Biochemist: The target is the UPF0434 protein SAMN05444365_103223, from Actinomycetes. How does a minibinder cover a patch of leucines and isoleucines, bordered by charges, while satisfying the backbone groups exposed there?

The target sequence is: MALDPQLLEILACPDTHHAPLDYDAAAATLTCTQCGRIFEVRDDIPVLLLDEARGGPGGPSGPAGAGGAERLRESE

The starting binder is: SNITVEIEVDGDVVIVTWKDKDGKIYQLFLKFPEDVDERDVKVGGLKITFTRNADGTRTVKVSYEDNDVVLATATFKKVKGDYILIKLENFPPQ

Predicted structure:
């Protein structure tokens, strides 16, 4: 079972950046392409609630996405 | 009876919220599709219809997929990239 591709095209992360989400049908997850948060897809319905997400800012350091490491090193 | 659906706009996103029969809350954050005059998407037995109206306003309609009974509609306009809600109707009415 999979999400409607037309829905997937327009889904956005619930955080303020509203970045696109990457769908993994086998895992039934949506992963934010900016912050790395992982949202569940339950019964073919995205569960886009920040307090139910895994990883991303404030999560364990391992699952943080590329955007989660926001602090630039000194550019020298 | 019909489920309650709430439609909101925030910045350049449309937010659709509803609760299933077990009390589980679902919320979608959606970028309005600006490349066509009308687009349907389907999720959880619901159909969400995005329409660019001839007067330049935009409508989001949420209905049951199987019988097309309308649960909520929202009409809004786009001002400098942000959506401004003009009209909201929920069904069933009181």
């Amino acid at each position: 079972m999979a999400l409607d591709p037309q829905l997937l095209e327009i889904l956005a992360c619930p955080d303020t950046h509203h970045a696109p989400l990457d769908y993994d049908a086998a895992a039934a997850t949506l992963t934010c392409t900016q912050c790395g948060r992982i949202f569940e897809v339950r019964d073919d319905i995205p569960v886009l609630l920040l307090d139910e997400a895994r990883g991303g800012p404030g999560g364990p350091s391992g699952p943080a996405g590329a955007g989660g490491a926001e602090r630039l090193r000194e550019s020298e | 009876s019909n489920i309650t659906v709430e439609i909101e706009v925030d910045g350049d996103v449309v937010i659709v919220t509803w609760k299933d029969k077990d009390g589980k809350i679902y919320q979608l954050f959606l970028k309005f599709p600006e490349d066509v005059d009308e687009r349907d998407v389907k999720v959880g037995g619901l159909k969400i219809t995005f329409t660019r109206n001839a007067d330049g306003t935009r409508t989001v309609k949420v209905s049951y997929e199987d019988n097309d009974v309308v649960l909520a509609t929202a009409t809004f306009k786009k001002v400098k990239g942000d959506y401004i809600l003009i009209k909201l109707e929920n069904f069933p009415p009181q």

Structural biologist: The starting design uses its β-sheet. Binder L28, L30, V41 and V43 cover the target's L7, I10, L11, I45 and P46, while the backbones of binder F29 and K31 hydrogen-bond to target A12 and I10. All structures and binding effects here come from computation, not measurement. Each candidate is compared with the reference, the best design so far.

Biochemist: Does I3V/R39H improve binding, or is it a liability?

Structural biologist: Neither; it's predicted to be neutral, so the reference stays. Binder position 3 has no steady target contact. On strand 4, H39 gives up arginine's salt bridge with target E9, but bonds to the backbone of Q6 and touches I10, which may compensate.

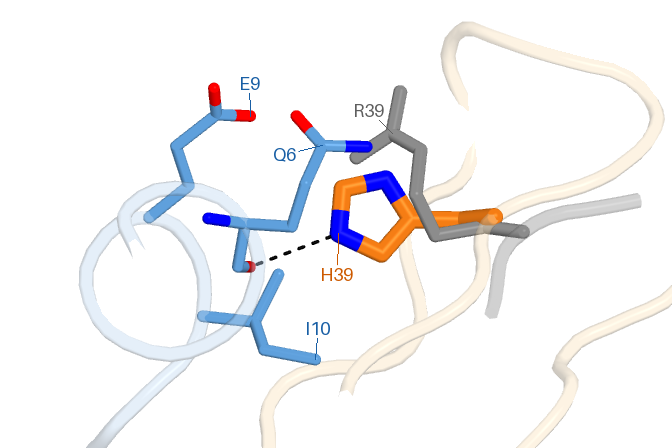
R39H beside target Q6, E9 and I10, with the old side chain gray, the new one orange and target residues blue. In every panel, a dashed line is a polar contact in that particular model; the text goes by what most predictions agree on, which may be fewer bonds.

Biochemist: Is binding impaired by I25V/G44W?

Structural biologist: Yes, in the prediction. V25 loses a faint contact with target L49, while W44 settles against target I45. That added contact doesn't explain the decline; perhaps the binder's loop needs glycine's flexibility.

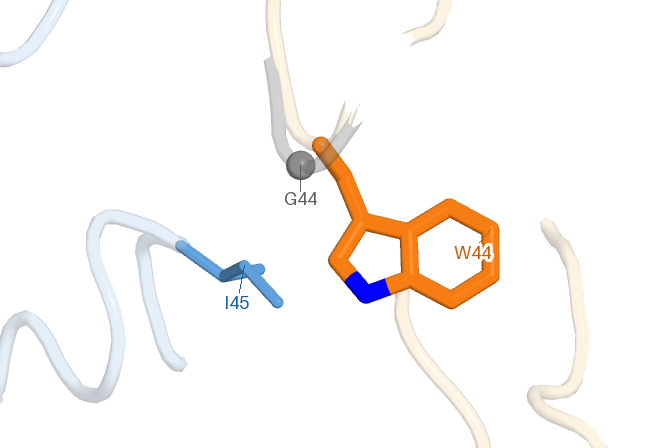
G44W near target I45.

Biochemist: Is D12E/K31N worth synthesizing for tighter binding?

Structural biologist: Probably not; predicted binding looks unchanged, and neither mutation is kept. Binder residue 12 stays clear of the target. N31 retains the backbone bond to target I10 and trades packing on A12 for further contact with I10.

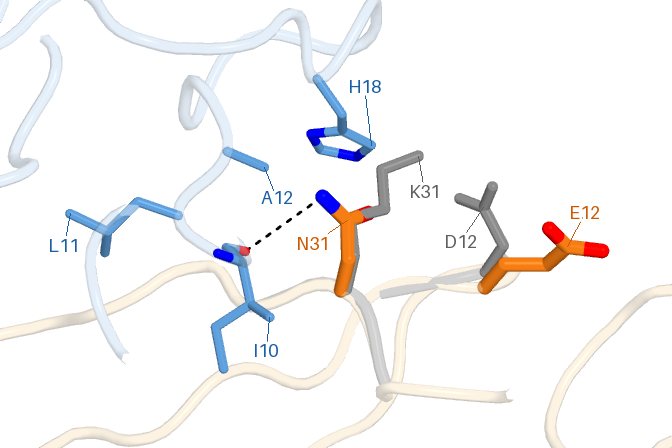
K31N and D12E with target I10, L11, A12 and H18.

Biochemist: Does R39H/D40E help or hurt?

Structural biologist: It improves predicted binding and becomes the reference. H39 again bonds to the target's Q6 backbone, and packs against Q6, E9 and I10. E40, like the aspartate, only grazes target D4 and Q6. Elsewhere, binder D10 bonds to target H18 and binder F29 reaches target L48. R39H was neutral alongside I3V, so D40E may matter, though it isn't tested alone.

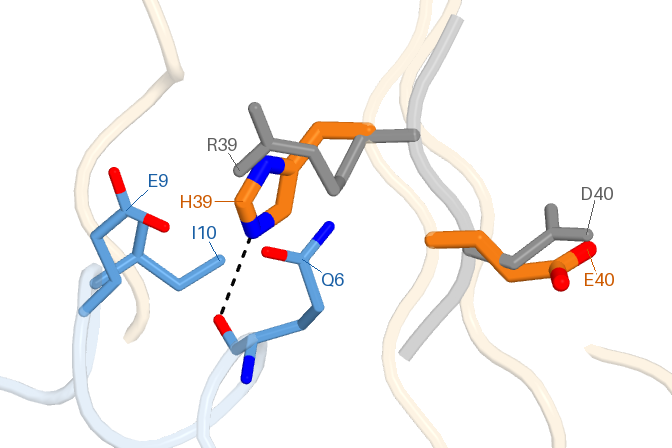
R39H and D40E near target Q6, E9 and I10.

Biochemist: Does Q27S/G44F impair binding?

Structural biologist: Yes, modelled binding weakens. S27 on strand 3 loses its light touch on target L49, and binder D10 releases target H18. F44 rests on target I45, as tryptophan did, again suggesting that an aromatic ring suits this loop poorly.

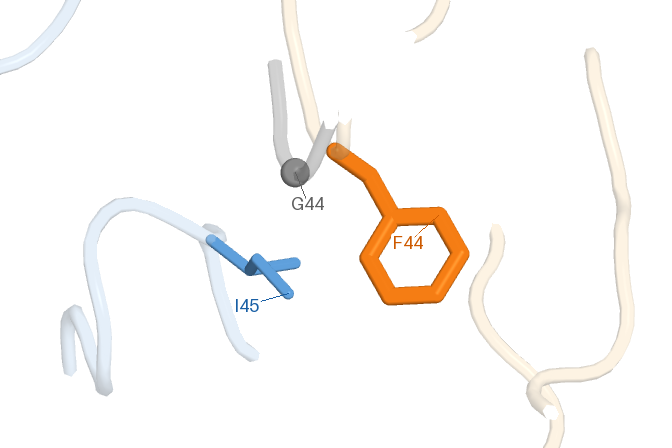
G44F near target I45.

Biochemist: Would V13I/L30S be worth making?

Structural biologist: No, it's expected to bind worse. I13 on strand 2 meets target H18 just as valine did. S30 still touches target I10 but loses L11, and a small hydroxyl is probably a poor substitute for leucine against these nonpolar residues.

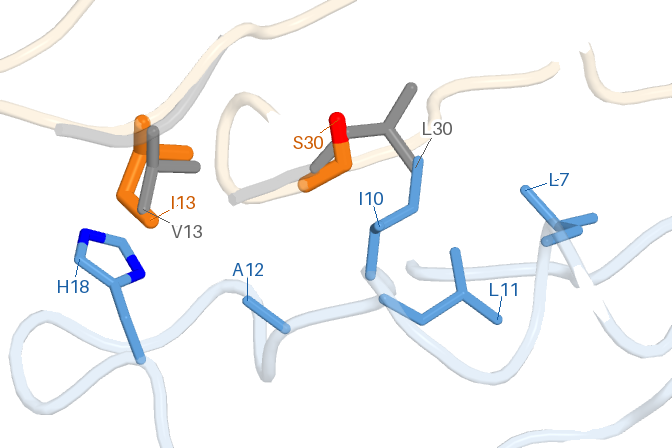
L30S and V13I with target L7, I10, L11, A12 and H18.

Biochemist: Is V13Y/E40Y an improvement or a liability?

Structural biologist: A predicted liability. Y13 adds contact with target A12, while Y40 only brushes target Q6. Binder Q27 gains a backbone bond to target L48, but binder D10 and H39 lose their hydrogen bonds and F29 leaves L48. The rings may shift how the binder sits.

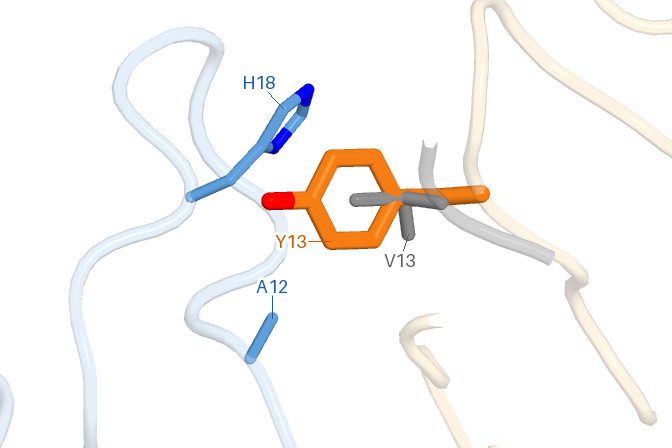
V13Y beside target A12 and H18.

Biochemist: Does binding suffer with Q27R/K31R?

Structural biologist: Yes, it's predicted to. R27 merely skims target P46, L48 and L49. R31 keeps the backbone bond to target I10 and adds a bond to the H18 backbone, while binder D10 loses its own bond to H18. These exchanges don't clearly explain the result.

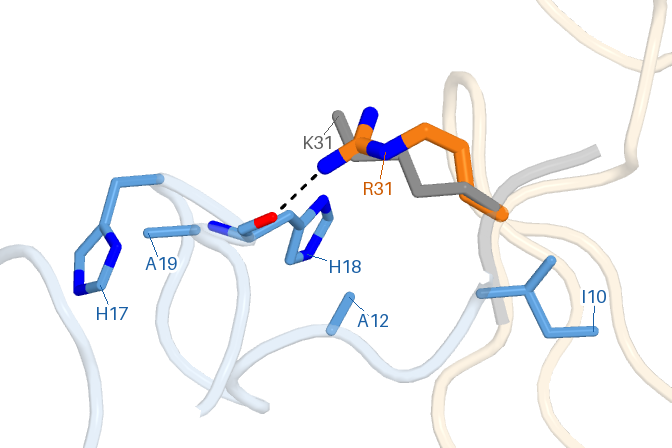
K31R among target I10, A12, H17, H18 and A19.

Biochemist: Should I synthesize Q27D/L28W?

Structural biologist: No, predicted binding is far worse. D27 puts a charge near target L48. W28 extends from target P46 to I45 and bonds to the P46 backbone, but binder F29 loses target L48 and V41 loses target I10. The indole may be too bulky for the middle of the interface.

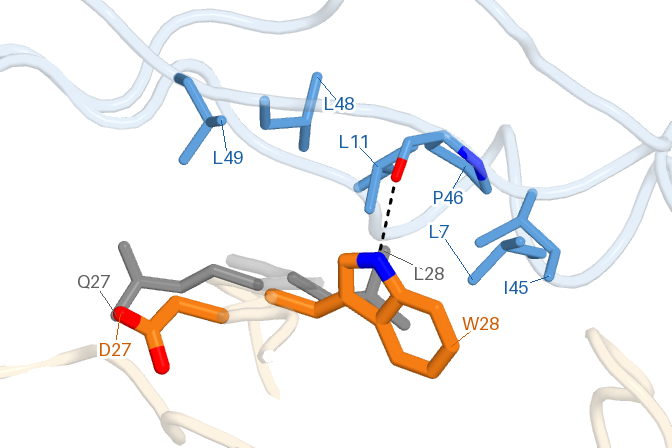
L28W and Q27D with target L7, L11, I45, P46, L48 and L49.

Biochemist: Is F29Y/L30E a gain or a loss?

Structural biologist: A large predicted loss. The binder shifts: Y29 keeps only target L48, losing the backbone bond to A12, and E30 abandons target I10 and L11. Burying a carboxylate there would be costly, which could explain the movement, though tyrosine may contribute.

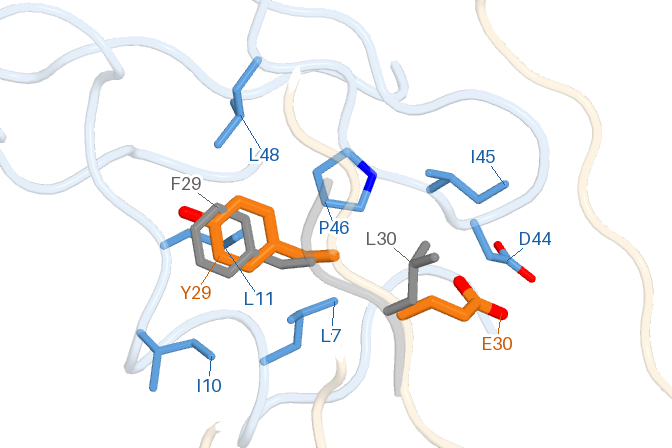
F29Y and L30E, with the old binder laid onto the new pose, near target L7, I10, L11, I45, P46 and L48.

Biochemist: Is binding impaired by F29A/K31P?

Structural biologist: Yes, severely, in the model. A29 keeps its backbone bond to target A12 but packs only on P14, whereas phenylalanine also covered A12, H18 and L48. P31 has no amide hydrogen to donate, and the backbone bond to target I10 disappears.

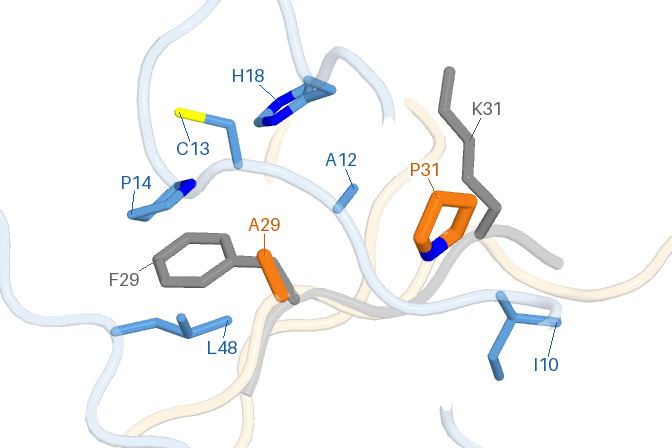
F29A and K31P with target I10, A12, C13, P14, H18 and L48.

Biochemist: Is E40D/V43I worth making?

Structural biologist: No, it probably binds worse, by the prediction. D40 remains peripheral. I43 adds target P46 to valine's contacts with L7 and I45, but binder W18 loses target I45 and F29 loses target L48. Either crowding or undoing D40E could be responsible.

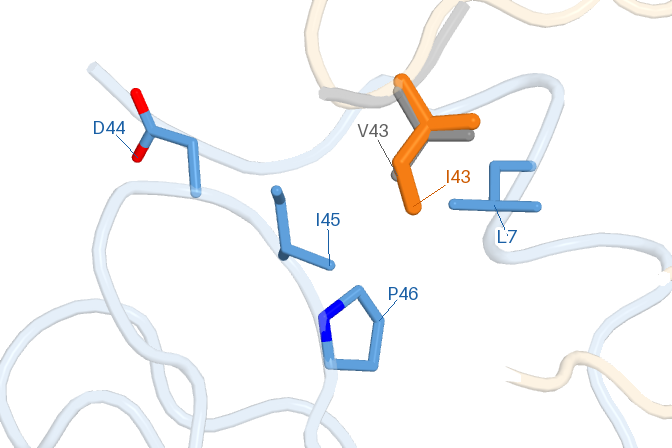
V43I among target L7, D44, I45 and P46.

Biochemist: Does V13Y/L28D help or hurt?

Structural biologist: It hurts predicted binding badly. Y13 again touches target A12 and H18. D28 lies against target L11 and P46, whose side chains cannot compensate its charge. The earlier V13Y candidate fell less far, which points toward the aspartate.

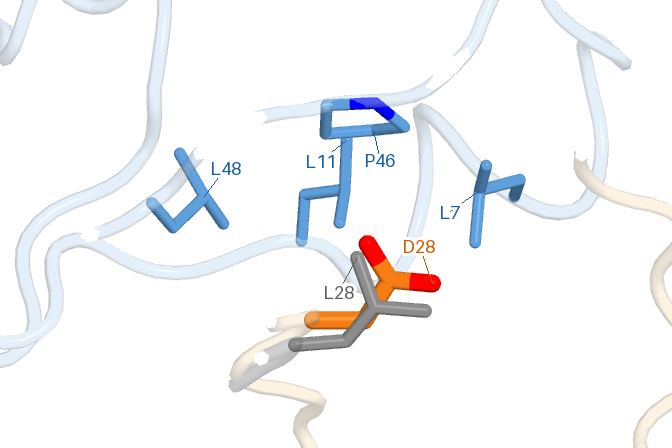
L28D with target L7, L11, P46 and L48.

Biochemist: Does D10E/W18Y weaken binding?

Structural biologist: Yes, it's expected to. On strand 1, the longer E10 loses the hydrogen bond to target H18. On strand 2, the smaller Y18 hardly reaches target I45, which tryptophan covered. Either loss could matter.

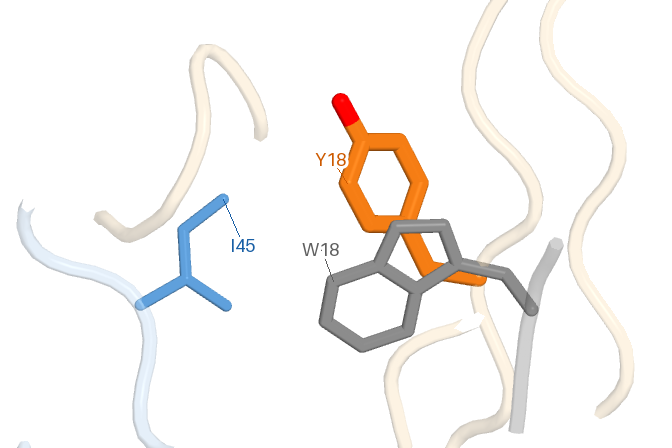
W18Y near target I45.

Biochemist: Is F29M/K42N worth synthesizing?

Structural biologist: No, its computed binding is worse. N42 preserves the bond to target D4, which uses the binder's backbone. M29 holds target A12 and P14 but loses H18 and L48, suggesting that a flexible chain covers this surface less well than a ring.

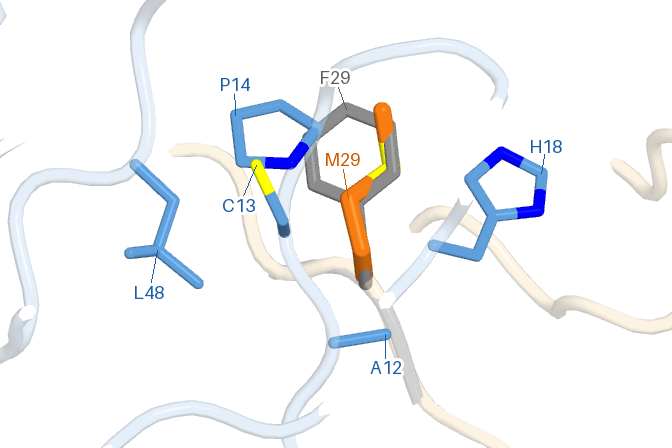
F29M with target A12, C13, P14, H18 and L48.

Biochemist: Does Q27A/H39T improve binding, or is it a liability?

Structural biologist: It improves predicted binding and becomes the reference. A27 pairs its backbone with target L48 and packs on L49, and T39 hydrogen-bonds to target Q6. Binder Y26 gains target R42 and V47, D12 replaces D10 in bonding to target H18, and L30 loses target L11. A small nonpolar residue may let strand 3 lie closer. Still, the L48 bond also appears in weaker candidates, and neither mutation can take sole credit.

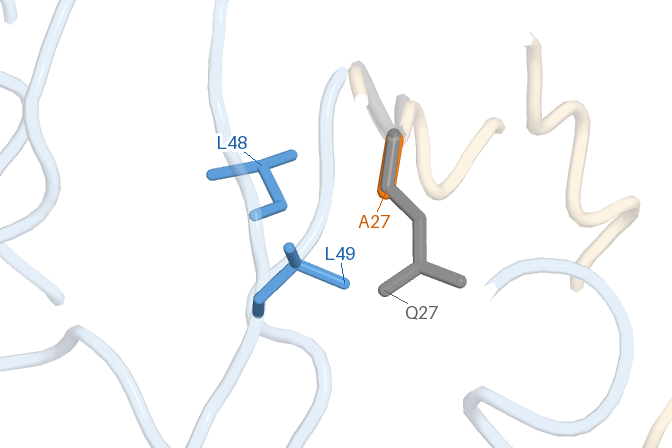
Q27A, with the old binder laid onto the new pose, beside target L48 and L49.

Biochemist: Is binding impaired by K24L/P33W?

Structural biologist: Yes, as modelled. L24, like lysine, scarcely meets target R42. The loop's W33 packs on target E9 and I10, but binder F50 loses I10, and D12 loses its bond to target H18. The ring may displace existing contacts.

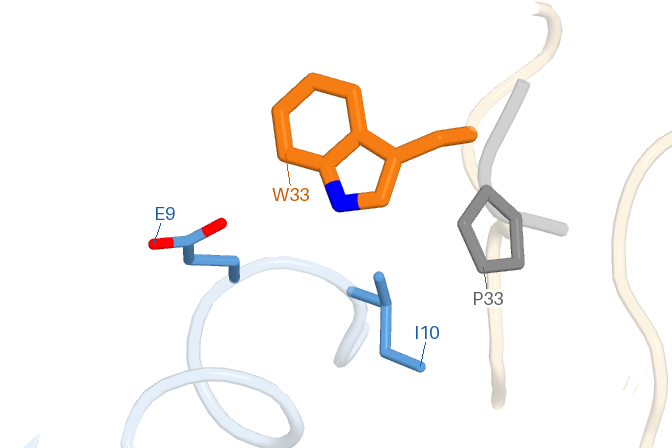
P33W near target E9 and I10.

Biochemist: Would E8D/K31G be worth making?

Structural biologist: No, weaker binding is expected. In this reference, binder E8 on strand 1 reaches the target's C-terminal helix, touching G67, bonding to the G68 backbone and forming a salt bridge with R71. The shorter D8 loses all of that. G31 keeps the backbone bond to target I10 but gives up A12 and H18.

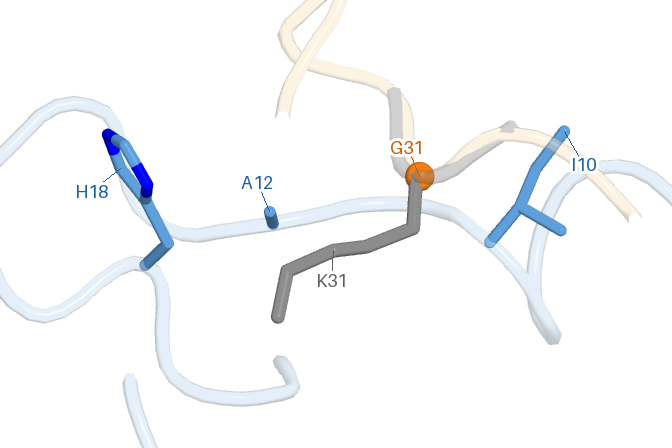
K31G with target I10, A12 and H18.

Biochemist: Is E8D/Y26D an improvement or a liability?

Structural biologist: A predicted liability. D8 again misses the helix. D26 forms a salt bridge with target R42 and still touches I45, but loses tyrosine's packing on R42 and V47. With E8D present, I can't isolate that trade.

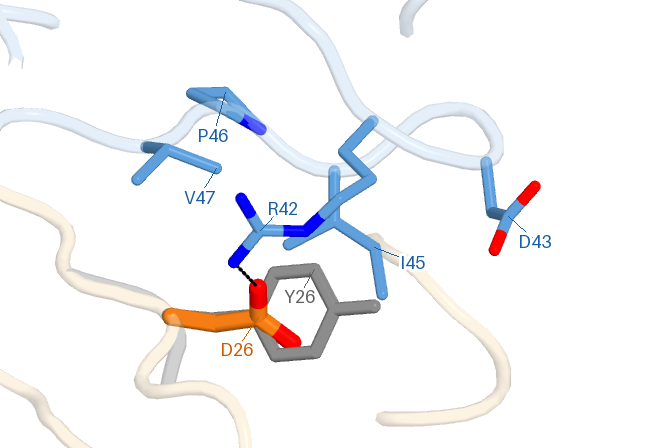
Y26D with target R42, D43, I45, P46 and V47.

Biochemist: Which design comes out best overall?

Structural biologist: The one carrying Q27A/R39T/D40E relative to the start. Its predicted binding is far better, and its modelled interface is confident.

Its sequence is: SNITVEIEVDGDVVIVTWKDKDGKIYALFLKFPEDVDETEVKVGGLKITFTRNADGTRTVKVSYEDNDVVLATATFKKVKGDYILIKLENFPPQ

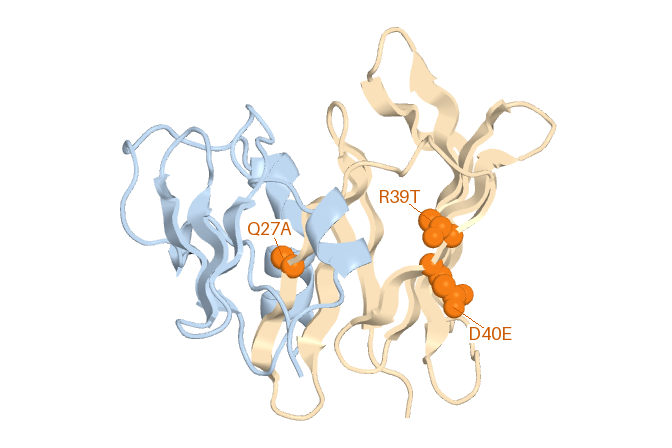
The final complex, with the target pale blue, the binder pale orange and side chains that differ from the start as orange spheres.

Biochemist: So what does this target want from a binder?

Structural biologist: The predictions favor a strand whose backbone, at binder positions 27, 29 and 31, pairs with target L48, A12 and I10. Along it, they favor alanine at 27, leucines at 28 and 30 and phenylalanine at 29, with binder W18, Y26, V41 and V43 covering the neighboring hydrophobic surface. Around the rim, they favor binder T39 by target Q6, glutamate at 40, and a glutamate at 8 long enough to reach target R71.

Because the mutations come in pairs, these individual preferences are inferences. The predictions disfavor charged or polar residues at binder positions 28 and 30, proline at 31, loss of phenylalanine at 29, and large rings at 13, 28, 33 or 44, even when those rings add contacts.